Side-chain substitutions in a nanobody modelled against a RelE/ParE family toxin

The starting design was a nanobody that lay across a largely helical face of its target, with one loop reaching an adjoining strand. The target was a type II toxin-antitoxin RelE/ParE family toxin from the Chryseobacterium group, or possibly one domain of it. All structures and binding effects described here were predicted by computer, not measured at the bench.

Target sequence: MFQIEWSVTASKQRAIALEFWIEHNKSQTYSKKIFKESLRFEKLLVKNPFLGQITDFYEVRRVLILKNFSMYYKILNNLILIVAFRDNRRNPNNLEIDK

Starting nanobody: QVQLQESGGGLVQAGGSLRLSCAASERAFILNIMGWFRQGPGKEREFAAAINLYGGNTYYADSVKGRFTISRDNDKNTVYLQMNSLKPDDTAVYYCAATTIGNSRLGSIRSAYQYWGQGTQVTVSS

Modelled complex:
């Protein structure tokens, strides 16, 4: 049975994205939706670890969240490690992945 | 920004029980782990207990294990610390702490916590 963990980098990237959209929209609604979808995809990945699209990064896969965010992950034995979380509209070329 | 408000501290006799509460503000949904740290007179702030808000896993310092129980009510953005069989050595300021980091291995590590309450005093008399 797979377990989900988030890297420090991915956790911070998600938090930054959520805070940006709260401030930009002057509302928590969109950011709550982003967060809720990230949790839903954790459950989907536990059931289907290979669901995500293969990326150019070694052994890293990706799923899309609400069309505009990417959640990057590795499969390590019984662990799914979320290694990056990206707002595709704001940081399309600037991806940092924590090992 | 996330704000944390502790309540439920006070004076209690040794062997007694006390329940602490920590309410988080409206941004609480971004939090992954909440916990309690305590600082006794002349001591460093030390880990007591933590809970993963979405997975439900709990973690305890050896000094409180079996006596303290951490729990959550996500609808109220609140975590609780039920403290039973209290000892004079449990006397401390108890701080609520929270983090957006979703890594369970960091739950007992003070530097992983980004948000802190002001603290509530617990005094256990002999």
């Amino acid at each position: 049975m797979f377990q989900i963990e988030w890297s420090v980098t991915a956790s911070k990237q998600r938090a930054i994205a959520l805070e940006f959209w709260i401030e930009h929209n002057k509302s928590q609604t969109y950011s709550k939706k982003i967060f809720k979808e990230s949790l839903r995809f954790e459950k989907l990945l536990v059931k289907n670890p290979f669901l995500g699209q293969i990326t150019d990064f070694y052994e890293v896969r990706r799923v899309l969240i609400l069309k505009n965010f990417s959640m990057y992950y590795k499969i390590l034995n019984n662990l799914i490690l979320i290694v990056a979380f990206r707002d595709n509209r704001r940081n399309p070329n600037n991806l940092e992945i924590d090992k | 920004q996330v704000q944390l408000q502790e309540s439920g501290g006070g004076l209690v006799q040794a062997g007694g029980s006390l329940r602490l509460s920590c309410a988080a503000s409206e941004r609480a949904f971004i939090l992954n782990i909440m916990g309690w740290f305590r600082q006794g007179p002349g001591k460093e702030r030390e880990f007591a207990a933590a809970i993963n808000l979405y997975g439900g896993n709990t973690y305890y310092a050896d000094s409180v294990k079996g006596r303290f129980t951490i729990s959550r009510d996500n609808d109220k953005n609140t975590v609780y610390l039920q403290m039973n069989s209290l000892k004079p050595d449990d006397t401390a300021v108890y701080y609520c702490a929270a983090t957006t980091i979703g890594n369970s291995r960091l739950g007992s590590i003070r530097s992983a916590y980004q948000y802190w309450g002001q603290g509530t005093q617990v005094t256990v008399s002999s």

Residues were numbered sequentially along each chain, without an antibody numbering scheme. Arg27, Phe29 and Ile30 of the nanobody's CDR1 loop and Tyr54 of CDR2 rested on the target's helices. In CDR3, Thr100 and Ile101 also met helical residues, while Gly102 and Ser104 hydrogen-bonded to the strand. Each candidate was built on, and compared with, the best design up to that point, called the baseline.

The first candidate carried N103H in CDR3, where the asparagine grazed the target's Glu5 and Trp6. The substitution was predicted to be deleterious. No reliable pose emerged, leaving the cause uncertain.

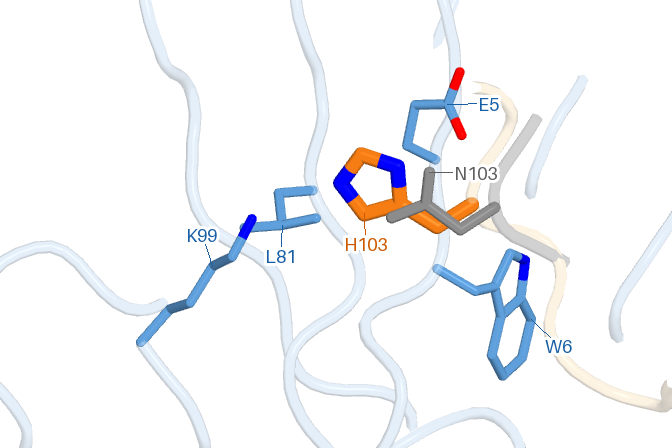
N103H is shown with the old side chain in gray, the new one in orange and target residues Glu5, Trp6, Leu81 and Lys99 in blue. Only one of the repeated predictions is pictured each time, with dashes for its possible hydrogen bonds; the description keeps to bonds found in a majority of the models.

E26D and R27D were made together in CDR1, where Glu26 brushed the target's Gln28 and Arg27 lay against its Ile22. Computed binding went down. The complex could not be placed with confidence, and neither substitution could be blamed individually.

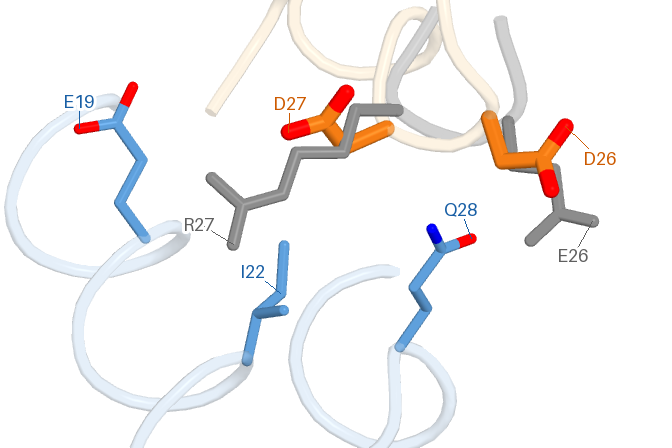
E26D and R27D are shown with target Glu19, Ile22 and Gln28.

N103Y put a tyrosine in place of the asparagine beside target Glu5 and Trp6. This was computed to be strongly unfavorable. There was no dependable pose, but the histidine and tyrosine results together suggested that a ring fitted poorly beside the strand.

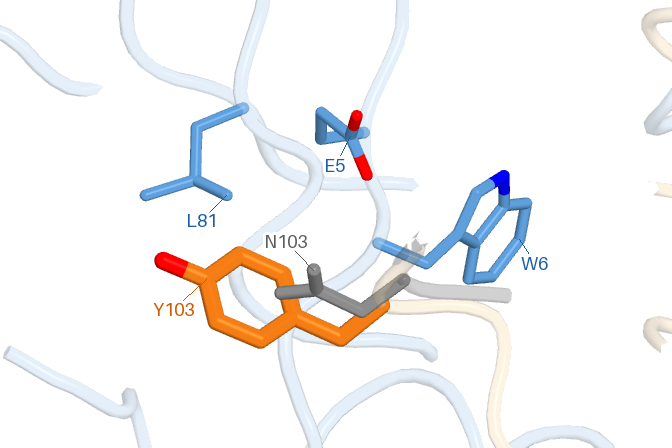
N103Y is shown with target Glu5, Trp6 and Leu81.

Y54F removed the hydroxyl from the CDR2 tyrosine that packed against the target's Phe35 and Leu39. By the model, this candidate was far less likely to bind. Its placement was uncertain, and the tyrosine's packing contacts did not explain why the hydroxyl mattered.

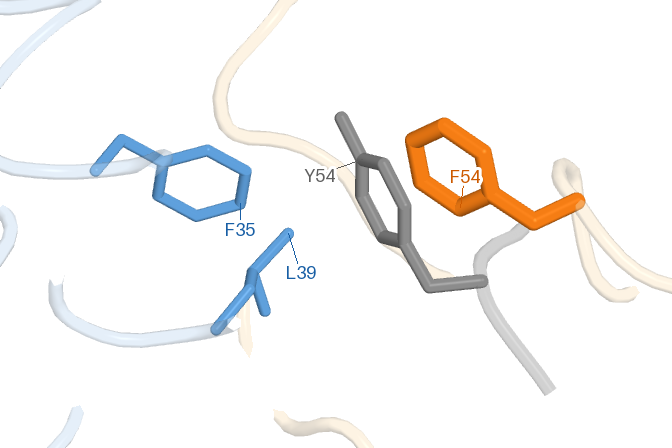
Y54F is shown with target Phe35 and Leu39.

F29I replaced the CDR1 ring nestled among the target's Ile22, Gln28, Ser31, Lys32 and Phe35. Computed binding fell steeply. No trustworthy pose remained, perhaps because a shorter, branched side chain could not cover the same surface as a flat ring.

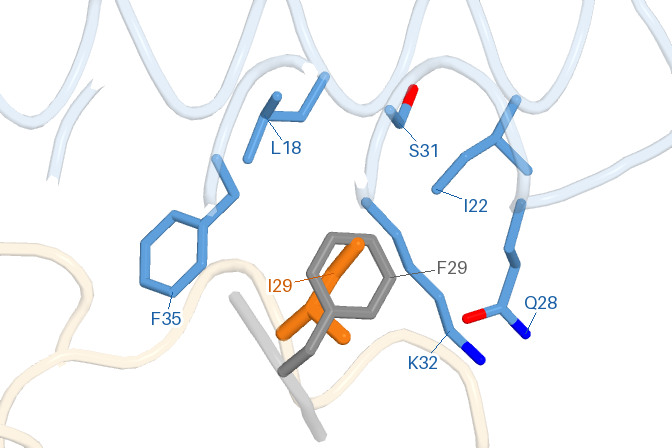
F29I is shown with target Leu18, Ile22, Gln28, Ser31, Lys32 and Phe35.

R27W exchanged the arginine lying on target Ile22 for tryptophan. The prediction was deleterious, and the model settled on no clear arrangement. As aspartate had also fared poorly here, albeit in a pair, the position may have needed a flexible, positively charged side chain.

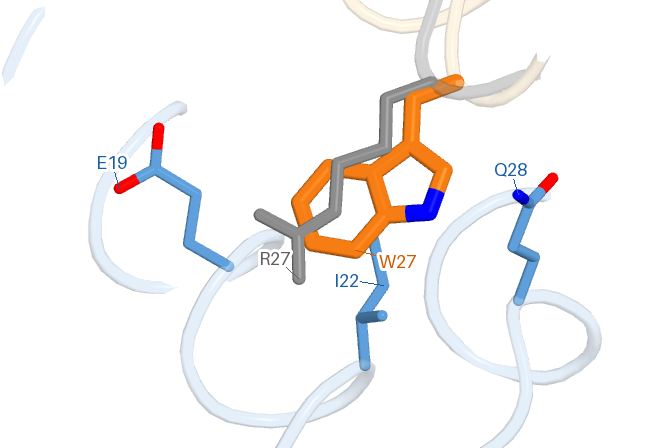
R27W is shown with target Glu19, Ile22 and Gln28.

The next candidate combined Y54F, at the contact with target Phe35 and Leu39, with L106S in CDR3, where the leucine skimmed target Val8. The pair was computed to be highly unfavorable and yielded no reliable pose. Y54F alone had behaved similarly, so the serine's effect remained unknown.

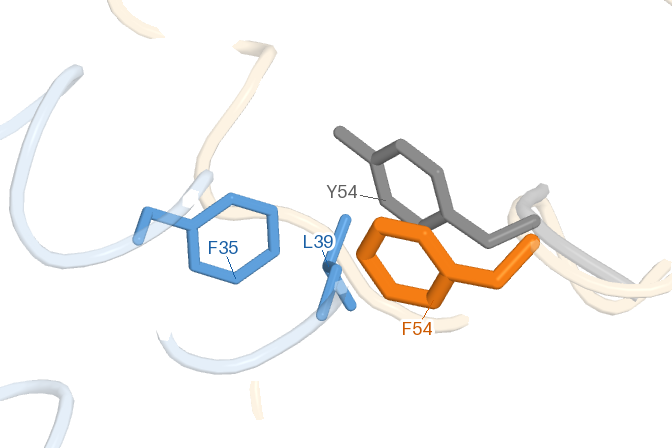
Y54F is shown with target Phe35 and Leu39, with the variant laid onto the earlier design's pose.

N32R lengthened a CDR1 residue that made only glancing contact with the target's Arg14 and Phe35. It was predicted to be beneficial, and the candidate became the baseline. The arginine packed against Phe35 and formed a salt bridge with target Glu42, gains that apparently outweighed the nearby positive charge of Arg14.

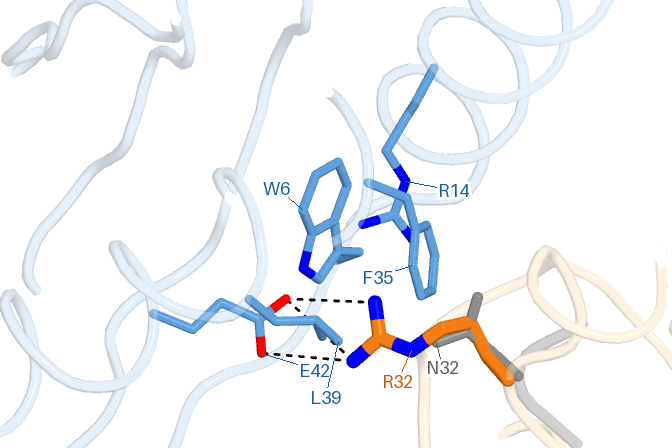
N32R is shown with target Trp6, Arg14, Phe35, Leu39 and Glu42.

On this baseline, F29S put serine in place of the ring contacting target Ile22, Gln28, Ser31, Lys32 and Phe35. Binding became much less likely, by the model. The pose was unresolved, but a small polar residue would probably have left that surface uncovered.

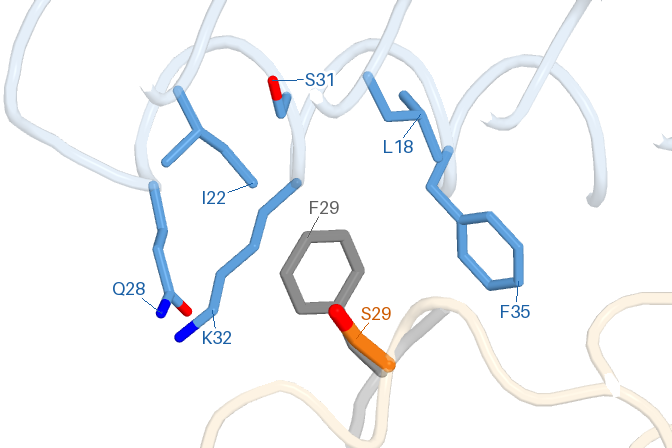
F29S is shown with target Leu18, Ile22, Gln28, Ser31, Lys32 and Phe35, with the variant laid onto the earlier design's pose.

G102I added a side chain to the CDR3 glycine, whose backbone hydrogen-bonded to the target's Trp6 backbone and to its Ser11. Computed binding dropped sharply. The isoleucine kept the bond to Trp6 and packed against that residue, but the bond to Ser11 disappeared. Its bulk may have been awkward so near the strand.

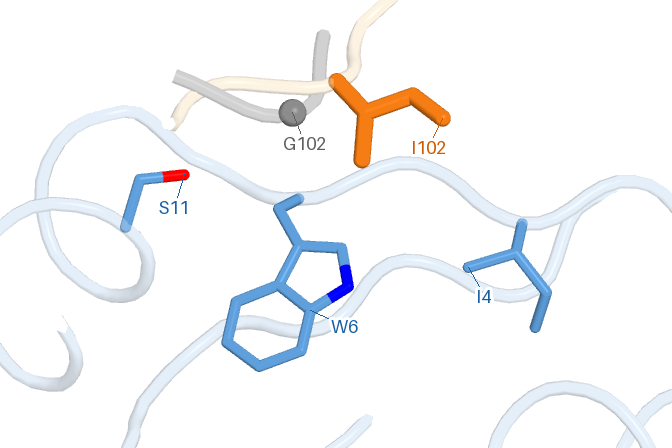
G102I is shown with target Ile4, Trp6 and Ser11.

I101V shortened the CDR3 isoleucine, which in this baseline rested on target Val8 and Ser11. The substitution was computed to be unfavorable. Valine touched the same residues, so the contacts offered no clear explanation, although one carbon fewer could have loosened the fit.

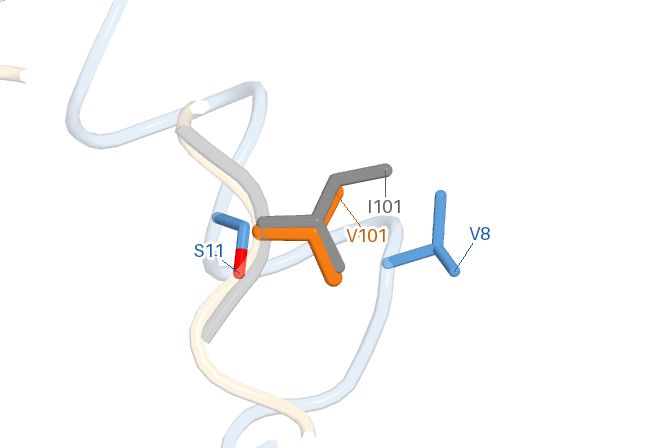
I101V is shown with target Val8 and Ser11.

G102V placed valine at the glycine bonded to target Trp6 and Ser11. It was predicted to be neutral and was not retained. Valine packed on Trp6 and preserved the backbone bond there, but the Ser11 bond was lost, as was one from the nanobody's Asn103 to the Trp6 backbone. Losing the Ser11 bond therefore seemed insufficient to explain the isoleucine result.

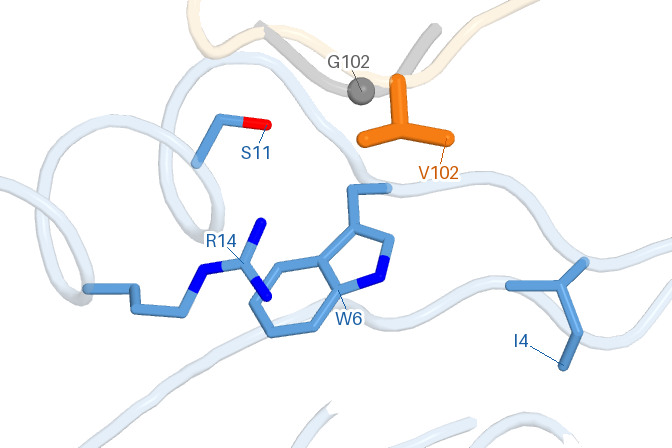
G102V is shown with target Ile4, Trp6, Ser11 and Arg14.

I30M altered the CDR1 residue that leaned on the target's Leu18. Computed binding rose markedly, and this candidate, which also carried Arg32, became the baseline. Methionine kept the Leu18 contact and extended to target Ala15 and Glu19. Its longer, unbranched chain probably followed the helix surface more closely.

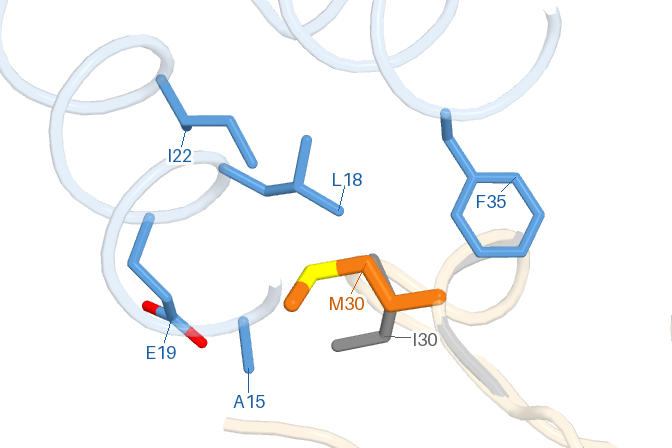
I30M is shown with target Ala15, Leu18, Glu19, Ile22 and Phe35.

G102M introduced methionine at the glycine that hydrogen-bonded to target Trp6 and Ser11. Computed binding was essentially unchanged, and the glycine stayed. Methionine preserved both bonds and packed against Trp6. Size alone thus seemed not to be the problem with isoleucine, and the extra packing brought no evident reward.

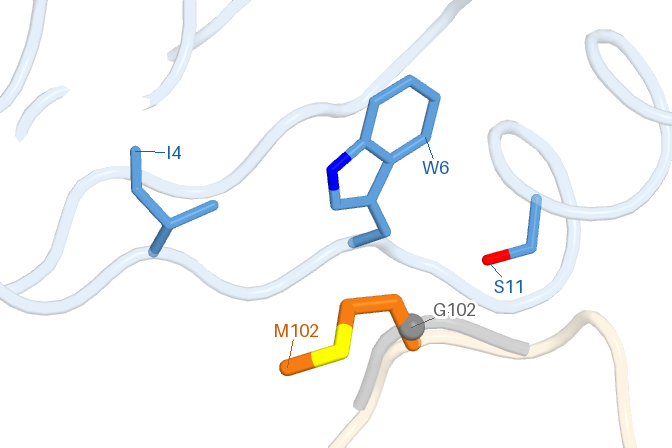
G102M is shown with target Ile4, Trp6 and Ser11.

F29Y added a hydroxyl to the ring seated among target Ile22, Gln28, Ser31, Lys32 and Phe35. This was predicted to be deleterious, though less severely than isoleucine or serine had been on earlier baselines. Tyrosine still met Ser31, Lys32 and Phe35 but lost Ile22 and Gln28, suggesting that the hydroxyl shifted a closely fitted ring.

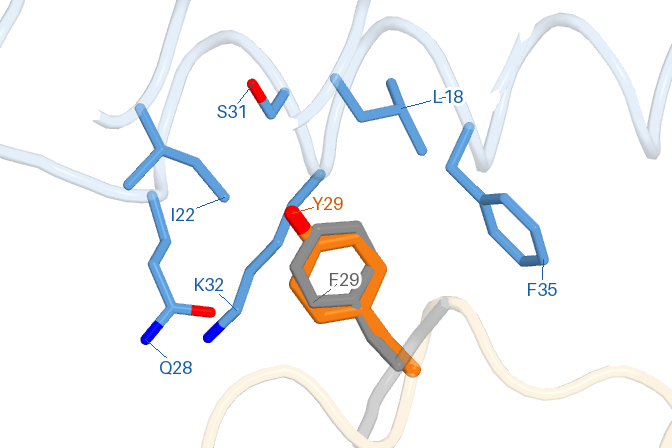
F29Y is shown with target Leu18, Ile22, Gln28, Ser31, Lys32 and Phe35.

T100I and G107A were combined in CDR3. Thr100 by then only brushed target Ser11, Arg14 and Ala15, and Gly107 had no persistent contact with the target. The pair was computed to be favorable, and both substitutions entered the baseline. Ile100 packed against Ser11, Lys12 and Ala15, whereas Ala107 still made no lasting contact. Better nonpolar packing was a plausible cause, but an effect of alanine on the loop could not be excluded, since neither was tested alone.

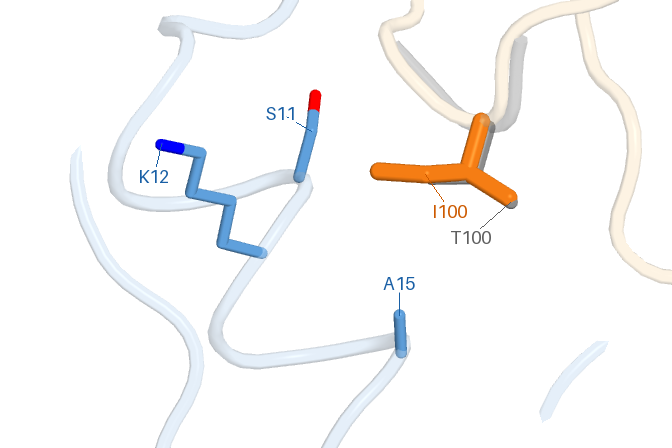
T100I is shown with target Ser11, Lys12 and Ala15.

E26N removed the charge from the CDR1 glutamate that lightly touched target Gln28. The model found the candidate about as likely to bind as the baseline, which was kept. Asparagine made no stable contact, consistent with a peripheral position.

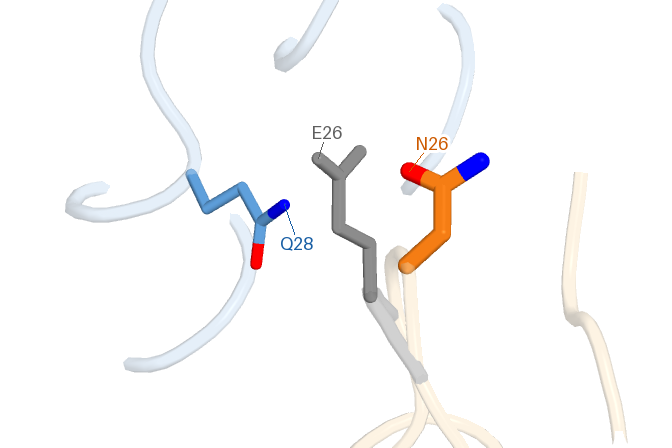
E26N is shown with target Gln28.

The best design overall carried I30M, N32R, T100I and G107A. By the model it was far more likely to bind than the starting nanobody, and its interface was predicted with confidence.

Final nanobody: QVQLQESGGGLVQAGGSLRLSCAASERAFMLRIMGWFRQGPGKEREFAAAINLYGGNTYYADSVKGRFTISRDNDKNTVYLQMNSLKPDDTAVYYCAATIIGNSRLASIRSAYQYWGQGTQVTVSS

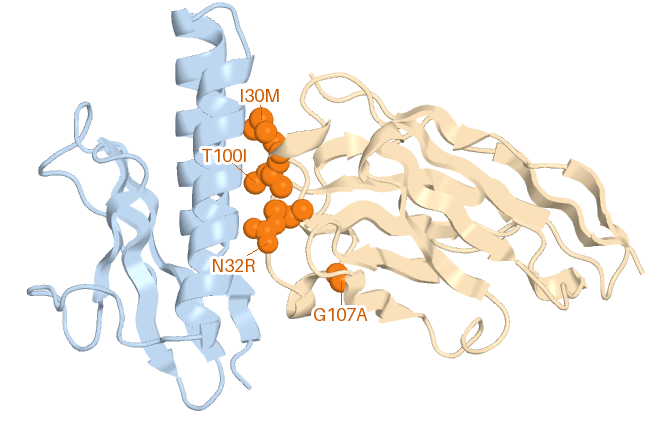
The whole final complex is shown with the target in pale blue, the nanobody in pale orange and the side chains that differ from the start as orange spheres.

On the target's helices, the predictions favored closely fitted, mostly nonpolar side chains. These were the nanobody's Phe29 between target Ile22 and Phe35, Met30 along Ala15, Leu18 and Glu19, Tyr54 against Phe35 and Leu39, and Ile101 on Val8 and Ser11. Ile100, near target Lys12 and Ala15, was favored in combination with Ala107. Long, positively charged side chains suited positions 27 and 32, where the final design's arginines formed salt bridges with target Glu19 and Glu42, respectively.

Along the strand, the predictions favored keeping the hydrogen bonds from Gly102 and Asn103 to the target's Trp6 backbone and from Ser104 to its Glu5. Position 102 tolerated valine or methionine without gain, and position 26 tolerated asparagine. The model argued against isoleucine at 102, rings at 103, tryptophan at 27, paired aspartates at 26 and 27, shortening Ile101, removing the Tyr54 hydroxyl, and every replacement tried for Phe29.